Side-chain changes in a minibinder against a bacterial HPr protein

The target was a bacterial HPr domain-containing protein.

Target sequence: MMEREVVVKGDAGVHARPAMMIVKEAMKYSCDVKLIKDDVEADCKSIMSVLGLAIIAGTRLIVRASGDDEAKAVSSIVSMIESNFKPDEKSAEKN

Starting binder sequence: GYELMKRLFRRVSYMSRANPGFLIIFLRPVGEETARYRRKHAALRRSGEASEEAVEELLEEMMEDLEEAVELMELDHRRAMRRARARA

Predicted complex (target, then binder):
Amino acid sequence: MMEREVVVKGDAGVHARPAMMIVKEAMKYSCDVKLIKDDVEADCKSIMSVLGLAIIAGTRLIVRASGDDEAKAVSSIVSMIESNFKPDEKSAEKN
Amino acid sequence: GYELMKRLFRRVSYMSRANPGFLIIFLRPVGEETARYRRKHAALRRSGEASEEAVEELLEEMMEDLEEAVELMELDHRRAMRRARARA
């Protein structure tokens, strides 16, 4: 089991696009991946769970993973949150 | 556009029958993507760049994001059904 604390940056929090990015990234790993806000856990492989946390900017989260690839999963999800969820696919096509 | 919107509504209709909470959860990404679209459209109008082509591109972007949200929600439903069967 591995976990790291991270704070949500920007002004928008974890709305639809960031939530989808988290879920898609977490699905790349075989381990269990959780987001924890105020002791409420969400399965990072469930879009309904992640949206249900209603994460706003400045929220302190714990990213927790348990399994063979736990370190990679935590690192990837934390990095995504720390980069403020840069949406690459649409931007890459435009320039 | 228009055809993508029709297909999306058909998928949401099927999902809402299988999962009564689906519509409530789906409304969040709809509202958020609509707000994002309105902000970008307003910016294009202020800069004088709100051509038909630019507005259509923004609408397609919004619809693609909503389609992705539906796909993830459908997966969520299938995972929930598998868990329910395993407990039975």
């Amino acid at each position: 089991m591995m976990e790291r604390e991270v704070v949500v940056k920007g002004d928008a929090g974890v709305h639809a696009r960031p939530a989808m990015m988290i879920v898609k990234e977490a699905m790349k790993y075989s381990c269990d991946v959780k987001l924890i806000k105020d002791d409420v856990e969400a399965d990072c492989k469930s879009i309904m769970s992640v949206l249900g946390l209603a994460i706003i900017a400045g929220t302190r989260l714990i990213v927790r993973a348990s399994g063979d690839d736990e370190a990679k999963a935590v690192s990837s999800i934390v990095s995504m949150i720390e980069s403020n969820f840069k949406p690459d696919e649409k931007s890459a096509e435009k320039n | 556009g228009y055809e993508l919107m029709k297909r999306l509504f058909r998928r949401v209709s099927y999902m809402s029958r299988a999962n009564p909470g689906f519509l409530i959860i789906f409304l969040r990404p709809v509202g958020e993507e609509t707000a994002r679209y309105r902000r970008k459209h307003a910016a294009l109008r202020r800069s004088g760049e709100a051509s038909e082509e630019a507005v259509e591109e923004l609408l397609e972007e919004m619809m693609e994001d909503l389609e992705e949200a539906v796909e993830l929600m459908e997966l969520d439903h299938r995972r929930a059904m598998r868990r329910a069967r395993a407990r039975a």

All structures and effects described here came from computation, and none was measured by experiment.

The first variant changed E to Q at binder position 33, and the predicted call was better than the start. The starting design had no reliable placement on the target. Q33, in helix 2, made no lasting contact, so the contacts did not explain the gain. This variant became the parent, the best design so far and the base for further changes.

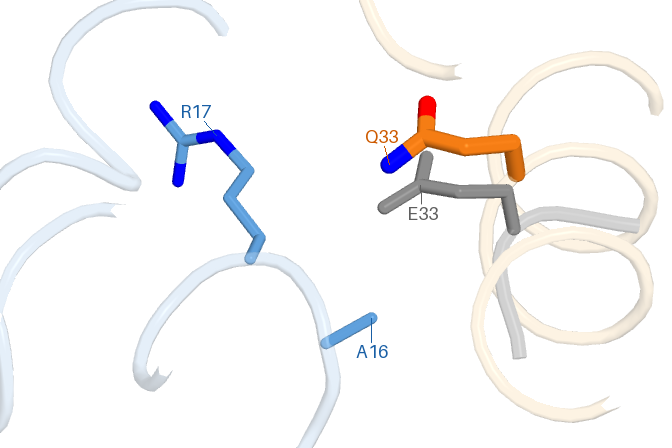
E to Q at position 33, with the old side chain gray, the new one orange, and target A16 and R17 blue. Throughout, dashed lines are the polar contacts of just the one model drawn; only those that persist from model to model count as bonds in the text.

The variant with F to Y at position 22 and M to V at position 73 was expected to bind far more weakly than the parent. Binder F22 had rested on target M48, and M73, in helix 3, on target I47 and M48. The variant could not be placed with confidence. Either the added hydroxyl or the shorter valine may have disturbed this nonpolar cluster, and neither was kept.

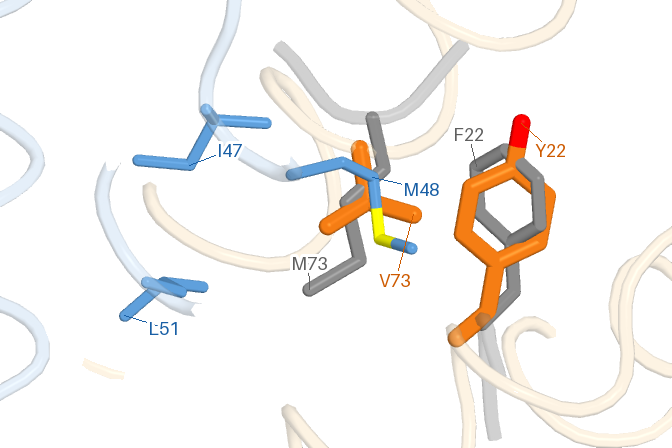
M to V at position 73 and F to Y at position 22, with target I47, M48 and L51.

Predicted binding after F to W at position 22 and D to Q at position 76 was greatly reduced, leaving the parent in place. Binder D76 had lain against target S46 and M48, hydrogen bonding to S46 and the backbone of I47 and M48. No dependable complex emerged. The longer, neutral glutamine may have fitted those bonds poorly, or tryptophan may have crowded target M48.

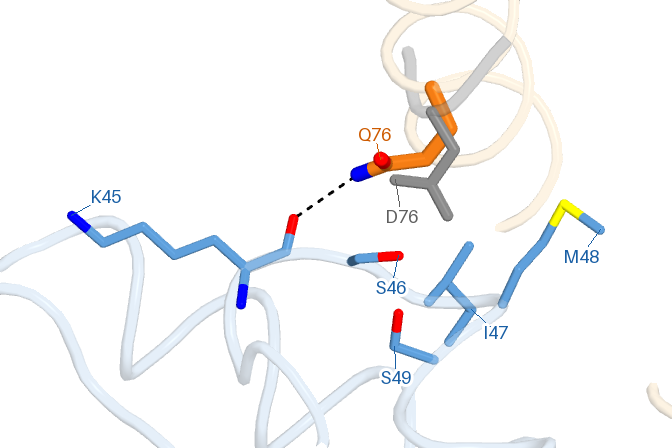
D to Q at position 76, with target S46, I47 and M48.

The variant with only F to H at position 22 lost predicted affinity and was dropped. Its position on the target became uncertain. Histidine is smaller and more polar than phenylalanine, and was probably a poorer partner for the nonpolar side chain of target M48.

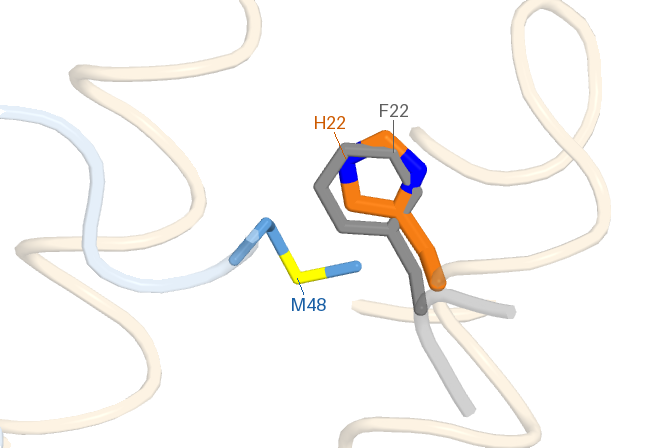
F to H at position 22, with target M48.

For K to D at position 40 with D to Y at position 76, computed affinity fell far below that of the parent, which was retained. Binder K40 had made no consistent contact, and the variant had no clear binding mode. Tyrosine plausibly disrupted the hydrogen bonds of binder D76, although the charge reversal at 40 could also have mattered.

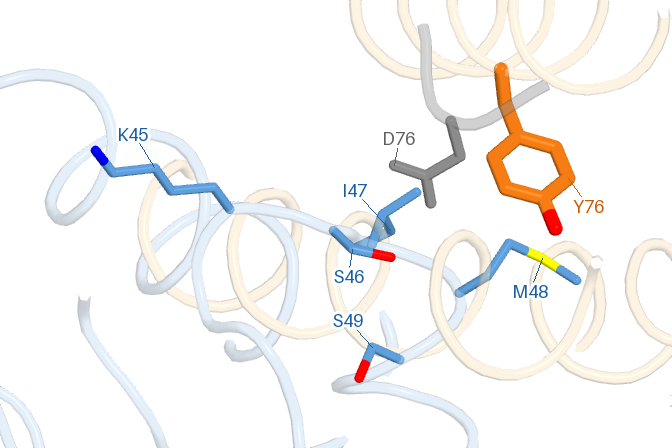
D to Y at position 76, overlaid on the parent's pose, with target S46, I47 and M48.

For F to L at position 22 with L to V at position 72, the predicted call was far worse, and the pair was discarded. Binder L72 had nestled among target M20, V23 and I47, while the variant found no reliable fit. Both changes shrank hydrophobic side chains, so either could have loosened the packing.

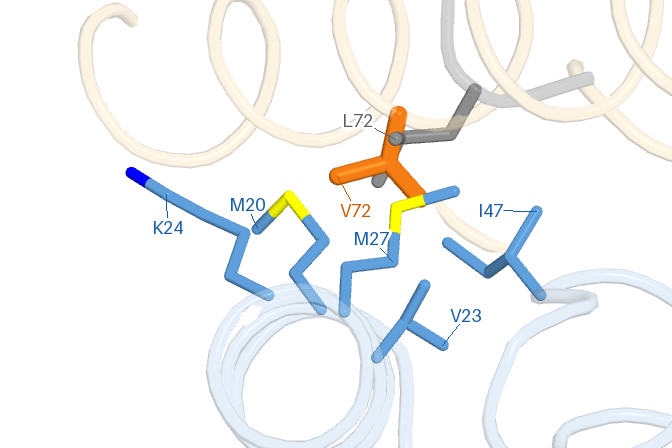
L to V at position 72, with target M20, V23 and I47.

The variant with Y to E at position 2 and L to Q at position 4 was expected to show much weaker binding than the parent. Neither helix 1 residue had engaged the target steadily, so the contacts offered no explanation. The variant's placement was uncertain, and it was set aside.

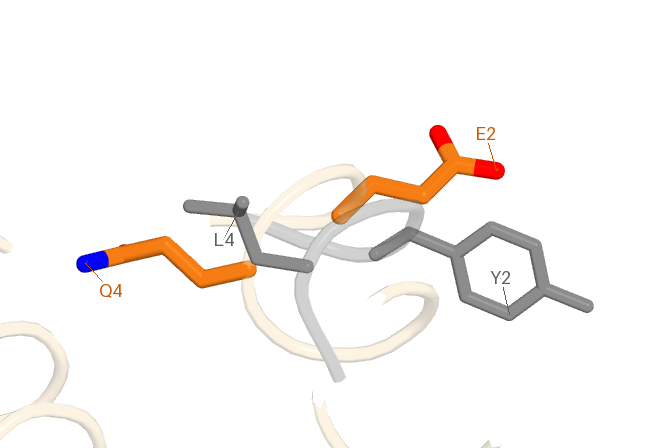
Y to E at position 2 and L to Q at position 4, with no target residue near enough to draw.

Modelled binding after I to F at position 25 was reduced. Binder I25, in helix 2, had sat against target M48 and L51, whereas the variant gave no trustworthy complex. The rigid ring may have been too bulky for that space, and isoleucine stayed.

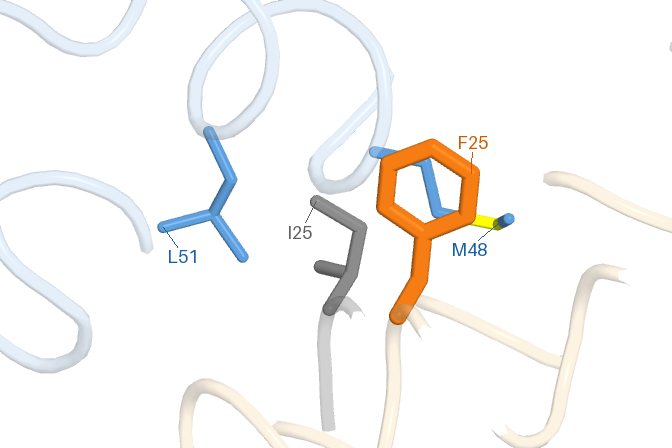
I to F at position 25, with target M48 and L51.

The variant with E to L at position 68 lost a great deal of predicted affinity and was not kept. Binder E68 had leaned on target M20 and K24 and formed a salt bridge with K24. Leucine is nonpolar and cannot pair with that charge, which may be why no convincing arrangement remained.

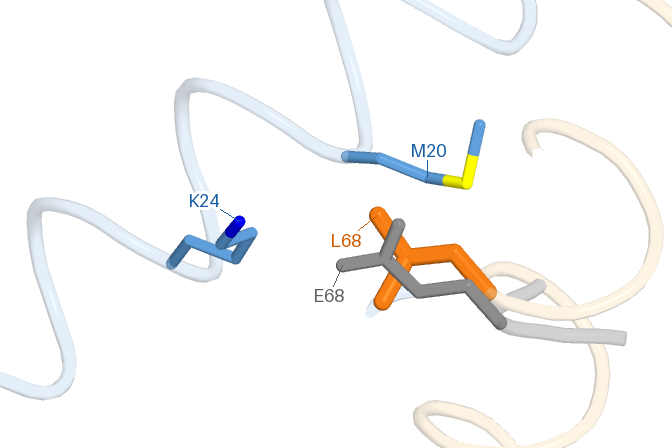
E to L at position 68, with target M20 and K24.

For L to K at position 72, predicted affinity relative to the parent fell steeply, and the change was dropped. The binder no longer had a well-defined placement. Burying a charge among target M20, V23 and I47, where leucine had sat, was probably costly.

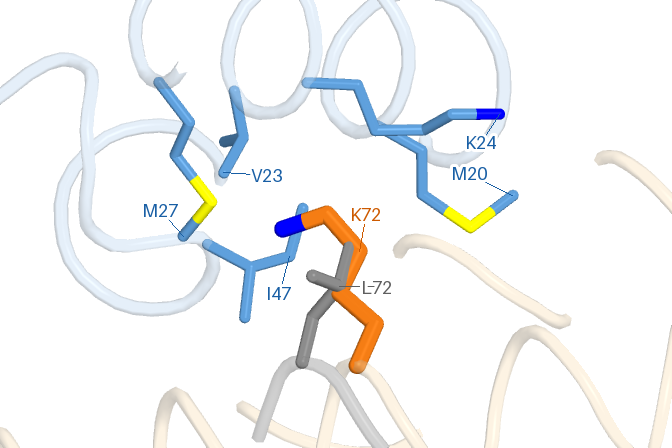
L to K at position 72, overlaid on the parent's pose, with target M20, V23 and I47.

For L to Y at position 72, the computed call was far worse, again with no dependable complex. Taken with the lysine result and, less directly, the valine result, this suggested that the target's hydrophobic patch selected for size and shape as well as nonpolar character. The parent kept its leucine.

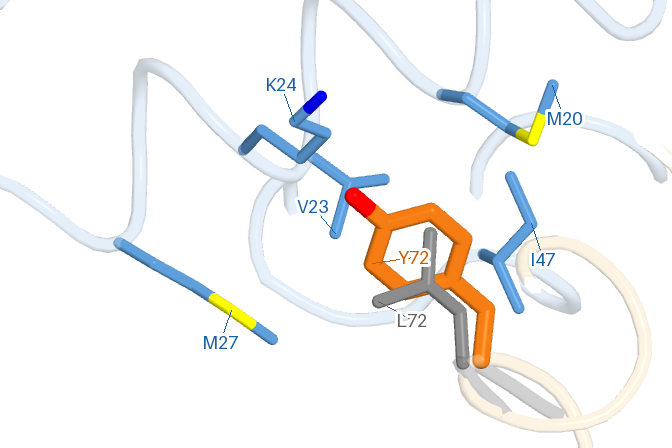
L to Y at position 72, overlaid on the parent's pose, with target M20, V23 and I47.

The variant with A to I at position 69 was expected to bind far more strongly than the parent. Binder A69, in helix 3, had only grazed target M20, while I69 settled against both A16 and M20 of the target. The larger branched side chain probably filled space that alanine had left open. This variant became the parent.

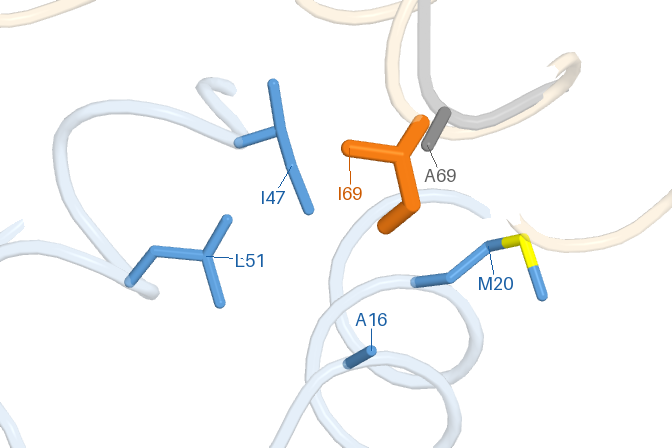
A to I at position 69, with target A16, M20, I47 and L51.

Predicted binding after F to I at position 22 and D to E at position 65 was reduced, so neither was carried forward. Binder I22 still met target M48. Binder D65 had rested on target M20, whereas E65 instead formed a salt bridge with target R17. The new charge pair thus did not ensure a gain, and the loss could have come from either change.

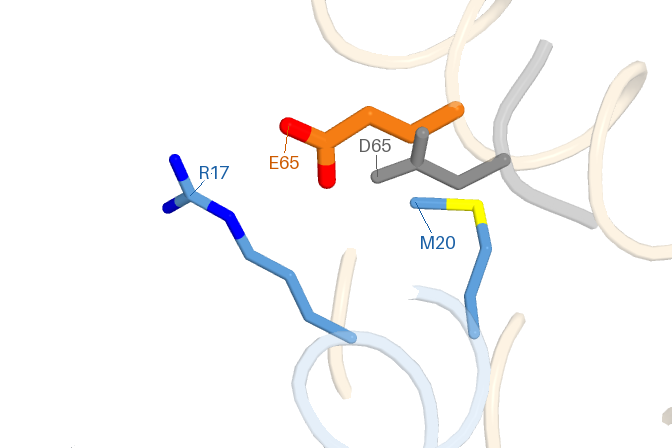
D to E at position 65, with target R17 and M20.

The variant with R to K at position 36 and D to N at position 76 lost much of its predicted affinity, and the parent stood. Binder R36 had sat near the similarly charged target R17, and lysine kept that positive charge. Asparagine kept roughly the shape of binder D76 without its negative charge, perhaps weakening the hydrogen bonds around target S46. With paired changes and no reliable placement, the cause remained open.

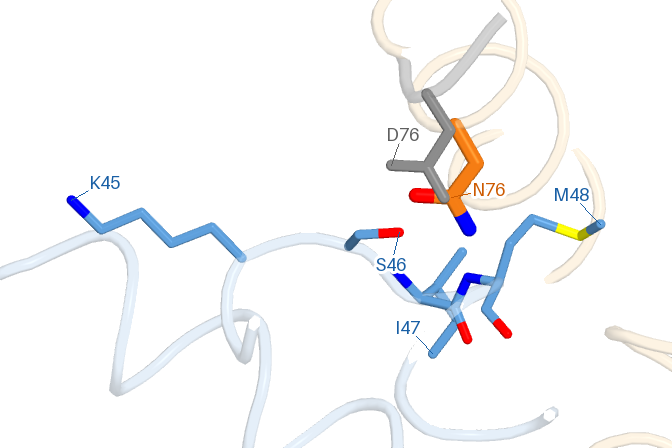
D to N at position 76, overlaid on the parent's pose, with target S46, I47 and M48.

For G to A at position 21 with Q to E at position 33, computed affinity rose, giving a new parent. Binder A21, like glycine, only brushed target M48, and the restored E33 lightly touched target A16 and R17. Binder R36 and D65 also gained packing against target R17. Alanine may have steadied helix 2, but its effect was not isolated. Since the opposite change at 33 had helped earlier, the preference there may have depended on context.

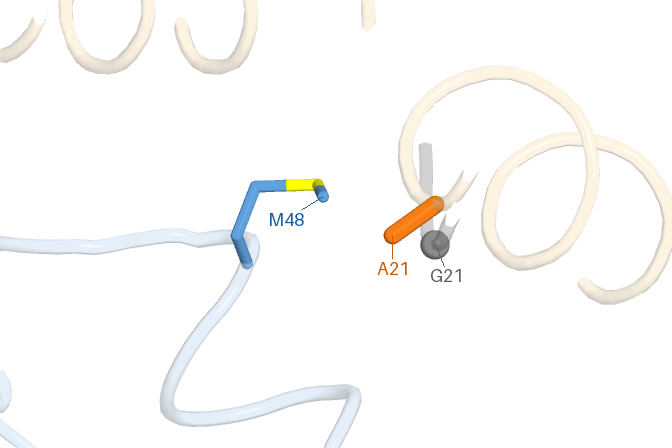
G to A at position 21, with target M48.

For P to V at position 29 with I to V at position 69, the predicted call was far better, and both were kept. Binder P29 had contacted target A16, whereas V29 lay against target L51. Binder V69 preserved the contacts with target A16 and M20. Elsewhere, binder E33 settled onto target A16, and binder R36 onto target H15, no longer close to the like charge of target R17. Binder E32 lost its packing with target H15 and its hydrogen bond to the target A16 backbone. Removing a proline may have let helix 2 sit more favorably, though neither change was tested alone.

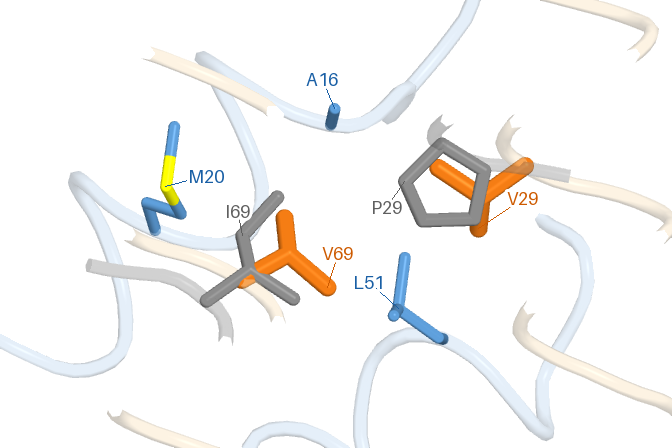
I to V at position 69 and P to V at position 29, with target A16, M20 and L51.

This last variant ranked best overall, with predicted binding far better than the start and a confidently modelled interface. It differed from the start by G to A at position 21, P to V at position 29 and A to V at position 69.

Final binder sequence: GYELMKRLFRRVSYMSRANPAFLIIFLRVVGEETARYRRKHAALRRSGEASEEAVEELLEEMMEDLEEVVELMELDHRRAMRRARARA

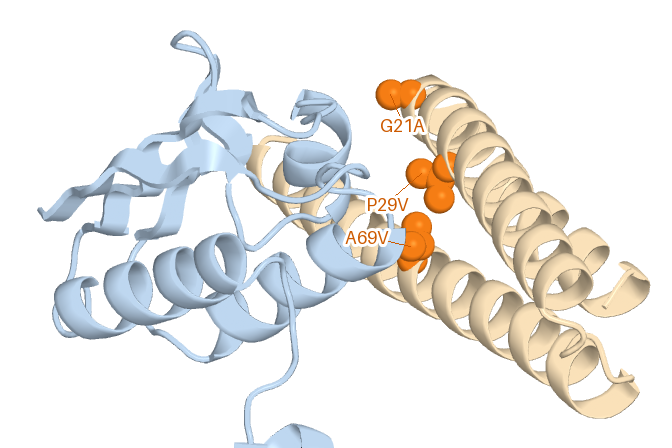
The final complex, with the target pale blue, the binder pale orange, and side chains that differ from the start as orange spheres.

The predictions favored a binder whose helices 2 and 3 presented a closely fitted hydrophobic face. Binder F22, I25 and M73 gathered around target M48, binder V29 met target L51, and binder L72 sat among target M20, V23 and I47. At binder position 69, a branched nonpolar side chain suited target A16 and M20 better than alanine did.

Around that face, the favored design carried acids, with D65 paired to target R17, E68 to target K24, and D76 hydrogen bonded to target S46 and the adjoining backbone. Binder R28 and R79 bonded to the target backbone at L51 and K45, respectively, and binder R36 to target H15, though these arginines were not tested individually.

The predictions argued against histidine at binder position 22, the aromatic rings tried at 25 and 72, lysine at 72, and a nonpolar replacement for the acid at 68. They also favored keeping aspartate at 76 and avoiding proline at 29, although that evidence came only from paired changes.